Side-chain swaps in a minibinder against oyster cerebellin-3-like

The target is cerebellin-3-like from Saccostrea cucullata.

Target sequence: MNCSVAFSAYQSTAKSYKEHETWIYDTVLVNDGSSYERTTGIFTAPSDGTYGFTWATLTEPNKMAHPLLRVNGQYKGFTAFNNSATSQRFWSSGSNTVLIRLKKGDKVNIASGYGAAYAREKFTSFSGWKMH

Starting minibinder: QQEEFMKRLLAIRKAGREAVKAKDEAAFKAALDEFNAAMIPVYQAEGNGFKPSEELAQLLREMHAEFEEGMEFFAKLNQ

This is the structural model for those sequences.
Amino acid sequence: MNCSVAFSAYQSTAKSYKEHETWIYDTVLVNDGSSYERTTGIFTAPSDGTYGFTWATLTEPNKMAHPLLRVNGQYKGFTAFNNSATSQRFWSSGSNTVLIRLKKGDKVNIASGYGAAYAREKFTSFSGWKMH
Amino acid sequence: QQEEFMKRLLAIRKAGREAVKAKDEAAFKAALDEFNAAMIPVYQAEGNGFKPSEELAQLLREMHAEFEEGMEFFAKLNQ
């Protein structure tokens, strides 16, 4: 029986996101169990369990982003990234990883907090997997 | 309770603005770190179903934008 549940996706193009907007990772590398929807950016838990999620954001110099993990519209995973400019850096990346217990049907996505965000292509990514 | 949190945010905002005026990047980064730390309980409260007031939400938006402007200011100063 195939019990694998995992996805990995990234942005194909740079995108601007408004306050509280769901981030769309439109290019899918892995979607075992078909639980990630590339057009909405939403992962739906196919069963009860403990899940891991990691998200990384590439942003431009001198930008701040609060890309946050939501479960059923409620923020459950936090990151704040402020890219301080130096003459040596053109852009940089920040990330966080969480483990979280989900019930079947729970919806997980990345969204902005109270600030707008600009996320660069390719290295702005979202992945998730079921433990066990 | 919310009055004390608003007072904390306004103090952080003031510290950031003063650091920019003084061209003090270390003080600016400290204020930015304090802003990001203050956002944790805001997001936690929303995760528990407690939305901020419109006044608080507007302050948060303004502070986010102001800290980005400050980061841009120091980036240009370092060129």

All structures and binding outcomes here are predictions from a modeled interface, not measurements.

The first mutant carried G47N in the binder's second helix and L60M in its third. G47 had made a backbone hydrogen bond to target K76, and L60 had rested against target Y114. The calculation strongly favored this mutant, which became the incumbent. M60 kept the Y114 contact, while N47 lay against target Q74 and Y75, hydrogen bonding to Q74 and to the Y75 backbone. An amide able to engage this strand plausibly helped, although the swaps were not tested separately.

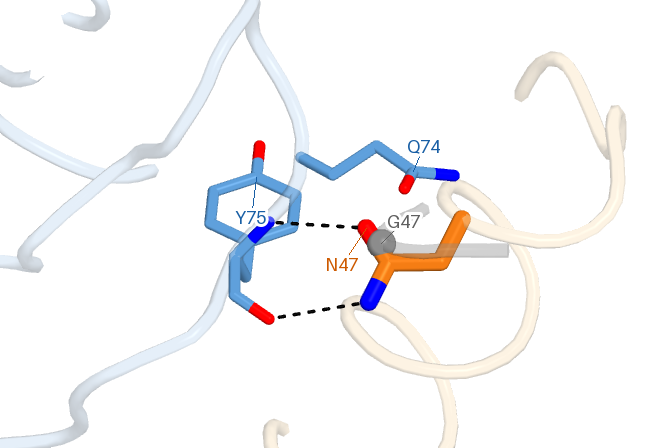
G47N beside target Q74 and Y75, with the old side chain gray, the new one orange and target residues blue. Dashes in these pictures mark polar contacts in a single prediction; some don't hold up in repeat predictions, and the text doesn't count them.

Y43R and H64F came next. In the second helix, Y43 had hydrogen bonded to target H66 and nestled among L68, Y75, F78, G113 and Y114. In the third, H64 had bonded to the target backbone at M64, Y114 and A116. The mutant was predicted to bind far more weakly. R43 lost the H66 bond and brought a charge into a largely aromatic patch, while F64 still packed but had no polar group to offer the backbone. Either change could have been costly.

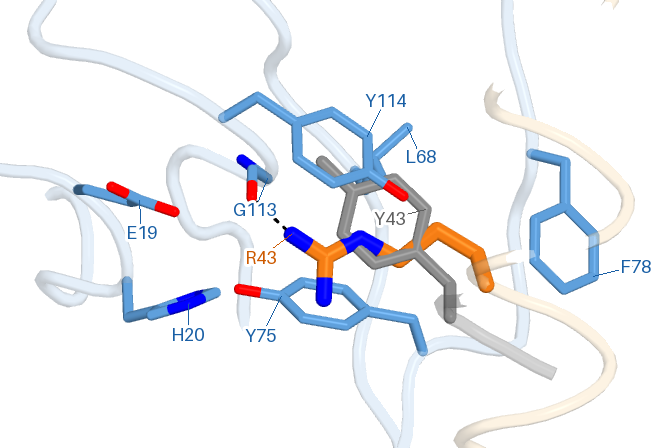
Y43R among target L68, Y75, F78, G113 and Y114.

Another mutant paired M39E with H64Y. M39, in the second helix, had touched target H66 and Y114, and H64 still held its backbone bonds. This design was expected to be a stronger binder, and both swaps were carried forward. E39 hydrogen bonded to H66, and Y64 packed against target M64, H66 and G115 while bonding to the backbone of M64, A65 and A116. Unlike phenylalanine, tyrosine combines a ring with a hydroxyl, which may suit a surface with exposed backbone.

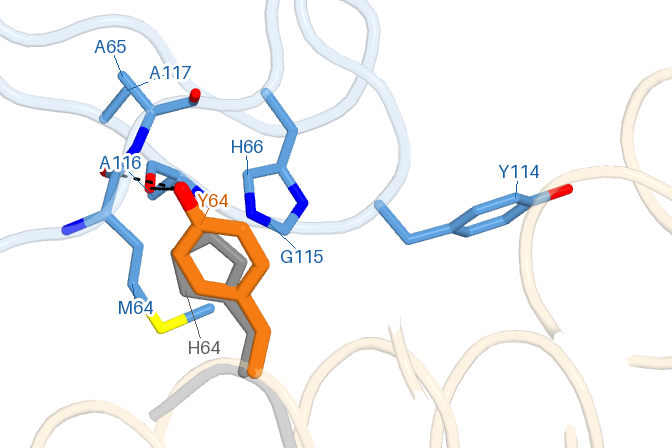
H64Y with target M64 to H66 and Y114 to A117.

N36Q and Y64D then replaced a second-helix asparagine touching target A80 and the newly installed tyrosine. The calculation heavily disfavored the pair. Q36 shifted to target F81, and D64 found a hydrogen bond to H66 but made none to the backbone. Aspartate was probably too short to stand in for tyrosine.

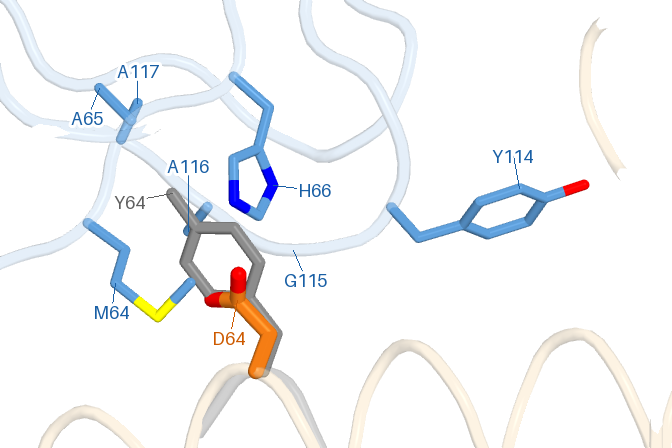
Y64D with target M64 to H66 and Y114 to A117.

L32M and E39D both altered the second helix, where L32 had contacted target M64 and N82, and E39 had bonded to H66. Weaker binding was predicted. M32 kept only N82, and D39, a methylene shorter than glutamate, scarcely reached H66. Binder Y64 also lost its backbone bonds, so small changes in shape may have disturbed the neighboring fit.

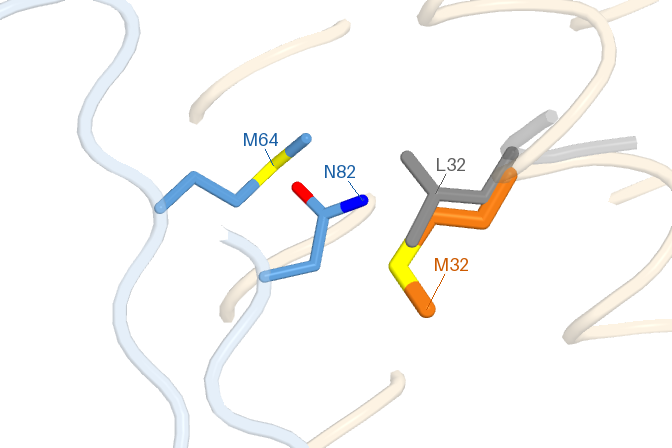
L32M beside target M64 and N82.

E39R was combined with E68T. Besides the E39 bond to target H66, this involved a third-helix glutamate that lay against target K63 and M64 and bonded to the M64 backbone. The mutant was expected to be a weaker binder than the incumbent. R39 still bonded to H66, but T68 only grazed the target. Lost reach at position 68 was a plausible cause, and a new salt bridge from binder E72 to K63 evidently did not compensate.

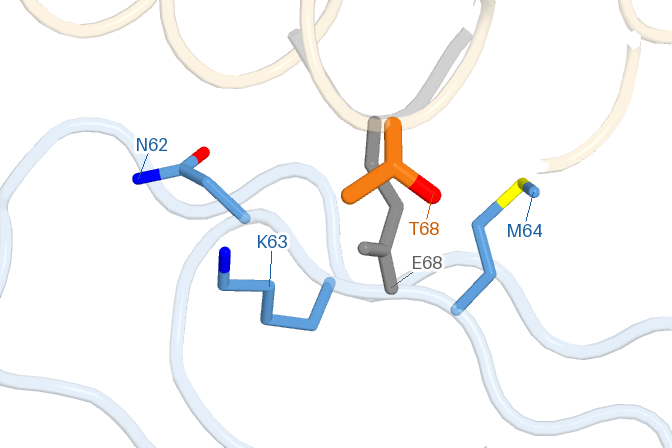
E68T near target N62, K63 and M64.

The next mutant carried N36V, Y43F and E68R. N36 had touched target A80, Y43 had filled the aromatic patch, and E68 had adjoined target K63. Predicted binding fell sharply. V36 and F43 preserved the earlier contacts, whereas R68 lost the backbone bond and put a positive charge close to K63. Repulsion was the most visible explanation, though the other swaps could have contributed.

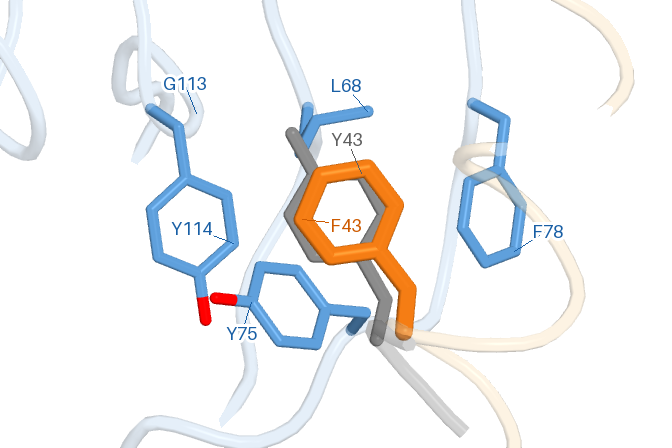
Y43F among target L68, Y75, F78, G113 and Y114.

F35M, N47Q and M60W were made together. F35, in the second helix, had only brushed target M64, N47 had engaged Q74 and Y75, and M60 had leaned on Y114. This combination was strongly disfavored by the calculation. M35 reached M64 and W60 stayed on Y114, but Q47 retained only the bond to the Y75 backbone, and binder A57 left Y114. The longer amide may have fitted poorly, or the bulky tryptophan may have displaced its neighbors.

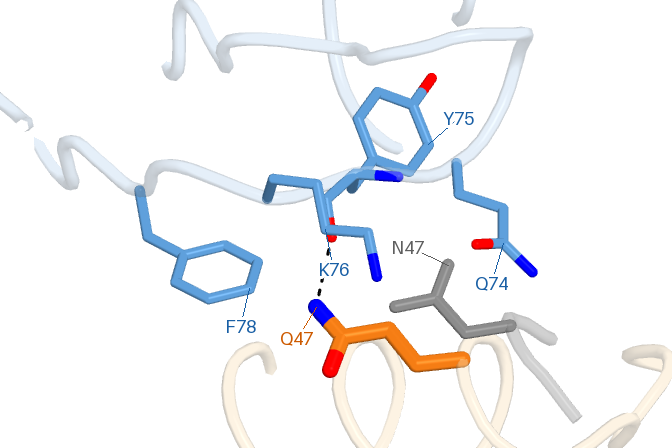
N47Q with target Q74, Y75, K76 and F78.

N36K, E46F and R61E followed. N36 had contacted target A80, E46 in the second helix had hydrogen bonded to Y75 and Y114, and R61 in the third had formed a salt bridge with E19. The mutant was predicted to bind much more weakly, and its placement on the target was too uncertain to assign contacts. Chemically, phenylalanine could not replace the glutamate's hydrogen bonds, and E61 would be expected to repel E19.

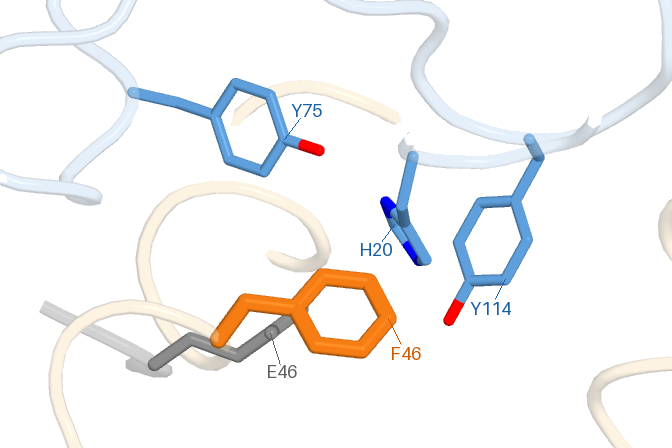
E46F near target H20, Y75 and Y114.

M60P and Y64T changed adjacent turns of the third helix, where M60 had met target Y114 and Y64 had lain across M64, H66 and G115. A far weaker binder was expected. P60 still touched Y114, but T64 hardly met the target. Threonine probably left the tyrosine's space unfilled, and proline, lacking a backbone amide hydrogen, may have distorted the helix.

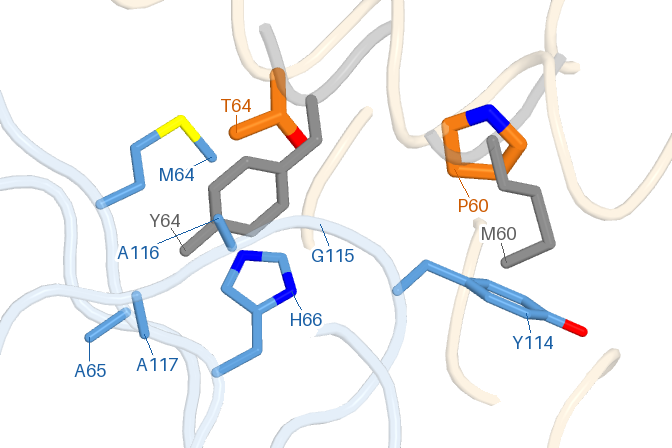
Y64T and M60P with target M64 to H66 and Y114 to A117.

N36F and Y64S exchanged the asparagine beside target A80 and, again, the backbone-bonding tyrosine. The calculation disfavored this mutant. S64 made only glancing contact, while F36 spread over target M64, H66, A80 and F81. The new ring may have partly offset the missing one, since the predicted loss was smaller than in the mutants carrying D64 or T64.

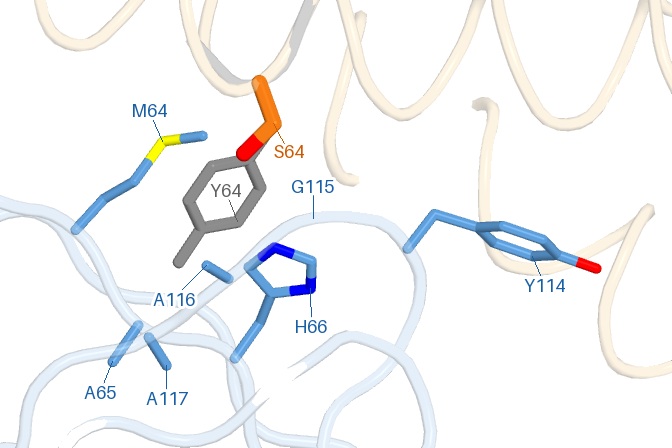
Y64S with target M64 to H66 and Y114 to A117.

E68I and E72N each removed a negative charge from the third helix. E68 had bonded to the backbone of target M64, and E72 to target N62. Much weaker binding was predicted, with no reliable model of the complex. Losing acidic partners near target K63 might explain this, but there were no trustworthy contacts to confirm it.

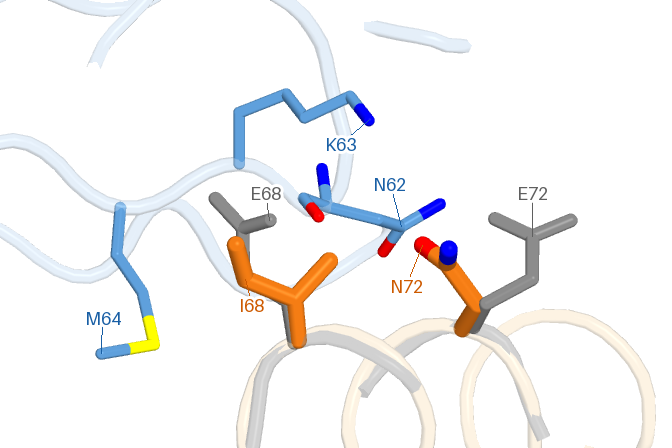
E68I and E72N, laid onto the earlier design's pose, near target N62, K63 and M64.

A further mutant combined L32F, N47M and A75G. L32 had touched target M64 and N82, N47 had bonded to Q74 and Y75, and A75 in the third helix had skimmed N62 and A85. It was expected to be a much weaker binder. F32 traded N82 for N83 and A85, G75 remained peripheral, and M47 packed against Y75, K76 and F78 without hydrogen bonding. Nonpolar contact apparently did not replace the amide, though glycine may also have loosened the helix.

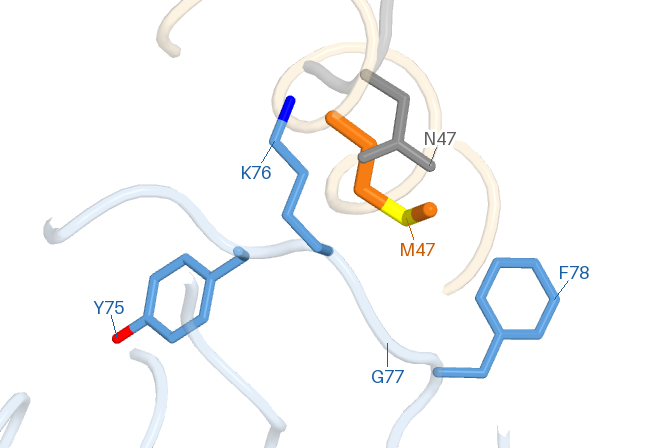
N47M with target Y75, K76, G77 and F78, the old binder laid onto the new pose.

Y64D was then paired with M71Y. Y64 had bonded to the target backbone, and M71, further along the third helix, had sat among target N62, M64, N82 and N83. The calculation disfavored the pair by a wide margin. Y71 kept those neighbors and added bonds to the backbone of N82 and N83, but D64 touched only G115. Since both mutants with D64 fared badly, the aspartate was the likelier cause, leaving the merit of Y71 unresolved.

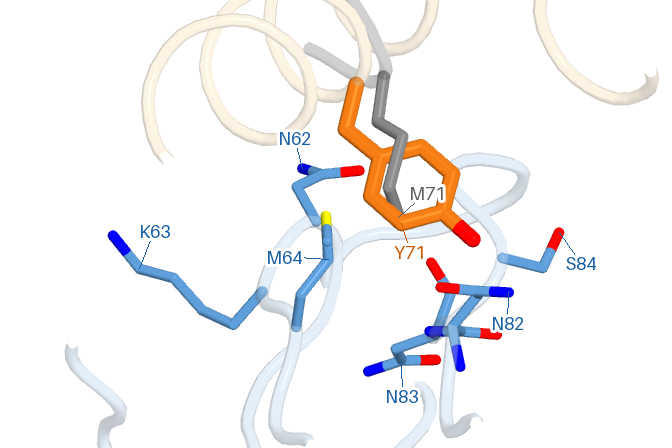
M71Y among target N62 to M64 and N82 to S84.

K29R, N36S and A65K were introduced together. In the second helix, K29 had just grazed target S84 and N36 had touched A80, while binder A65 in the third had no steady partner. The mutant was predicted to bind more tightly and became the incumbent with all three swaps. R29 hydrogen bonded to S84, S36 bonded to N82, and binder F35 settled against target M64. K65 had no steady contact either, so the gain probably came from the new polar links.

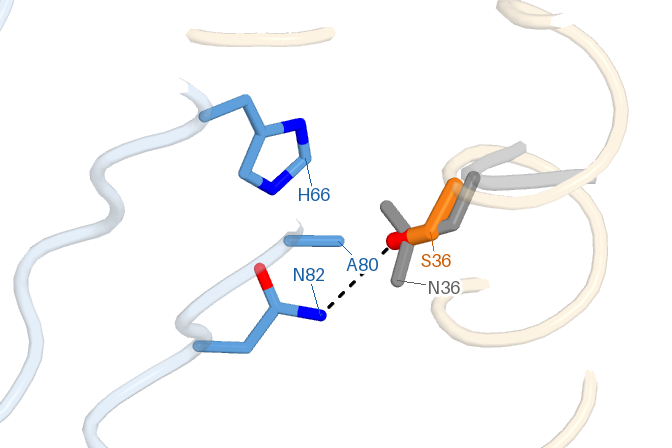
N36S with target H66, A80 and N82.

N47P and M71L replaced the asparagine on target Q74 and Y75 and the methionine among N62, K63, M64, N82 and S84. Far weaker binding was expected, and the mutant could not be placed with confidence. Proline would remove the side-chain amide and could strain the helix, and branched leucine might fit less well than flexible methionine, but neither effect could be distinguished.

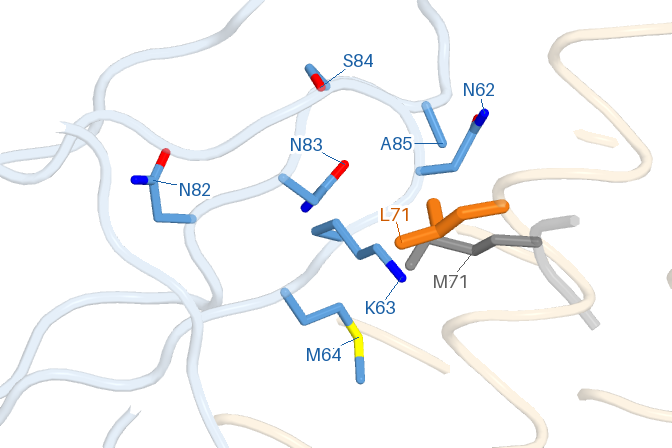
M71L among target N62 to M64 and N82 to A85.

The best design overall carried K29R, N36S, M39E, G47N, L60M, H64Y and A65K. It had a confidently modeled interface and was predicted to bind far more tightly than the starting minibinder.

Final sequence: QQEEFMKRLLAIRKAGREAVKAKDEAAFRAALDEFSAAEIPVYQAENNGFKPSEELAQLMREMYKEFEEGMEFFAKLNQ

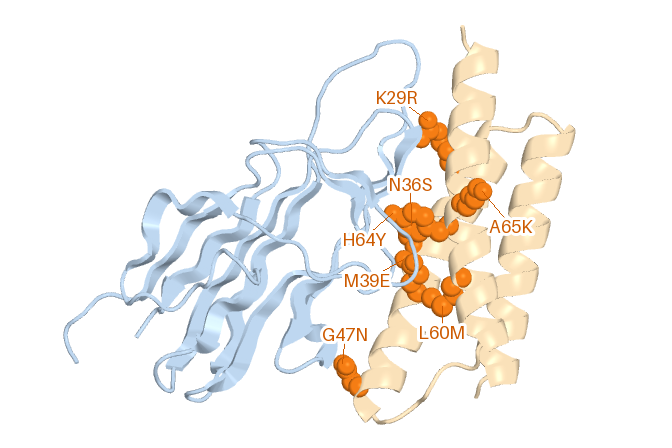
The final complex, with the target pale blue, the binder pale orange and side chains that differ from the start as orange spheres.

For this target, the predictions favored nonpolar packing bordered by polar groups of suitable reach, although swaps always came in groups and individual roles remain inferences. Binder Y43 filled the patch around target L68, Y75, F78 and Y114, with I40, A57 and M60 alongside. Binder L32, F35, F67 and M71 surrounded target M64, where binder Y64 supplied both a ring and hydrogen bonds to the backbone. Around these, the favored binder residues were a short amide at 47 for target Q74 and Y75, glutamate at 39 for H66, at 46 for Y75 and Y114 and at 68 beside K63, arginine at 61 for E19, and serine at 36 and arginine at 29 for N82 and S84. The predictions argued against designs with small residues at 64, arginine at 43, shortened side chains at 39 or 68, asparagine replaced at 47, like charges facing target K63 or E19, or proline in the contacting helices.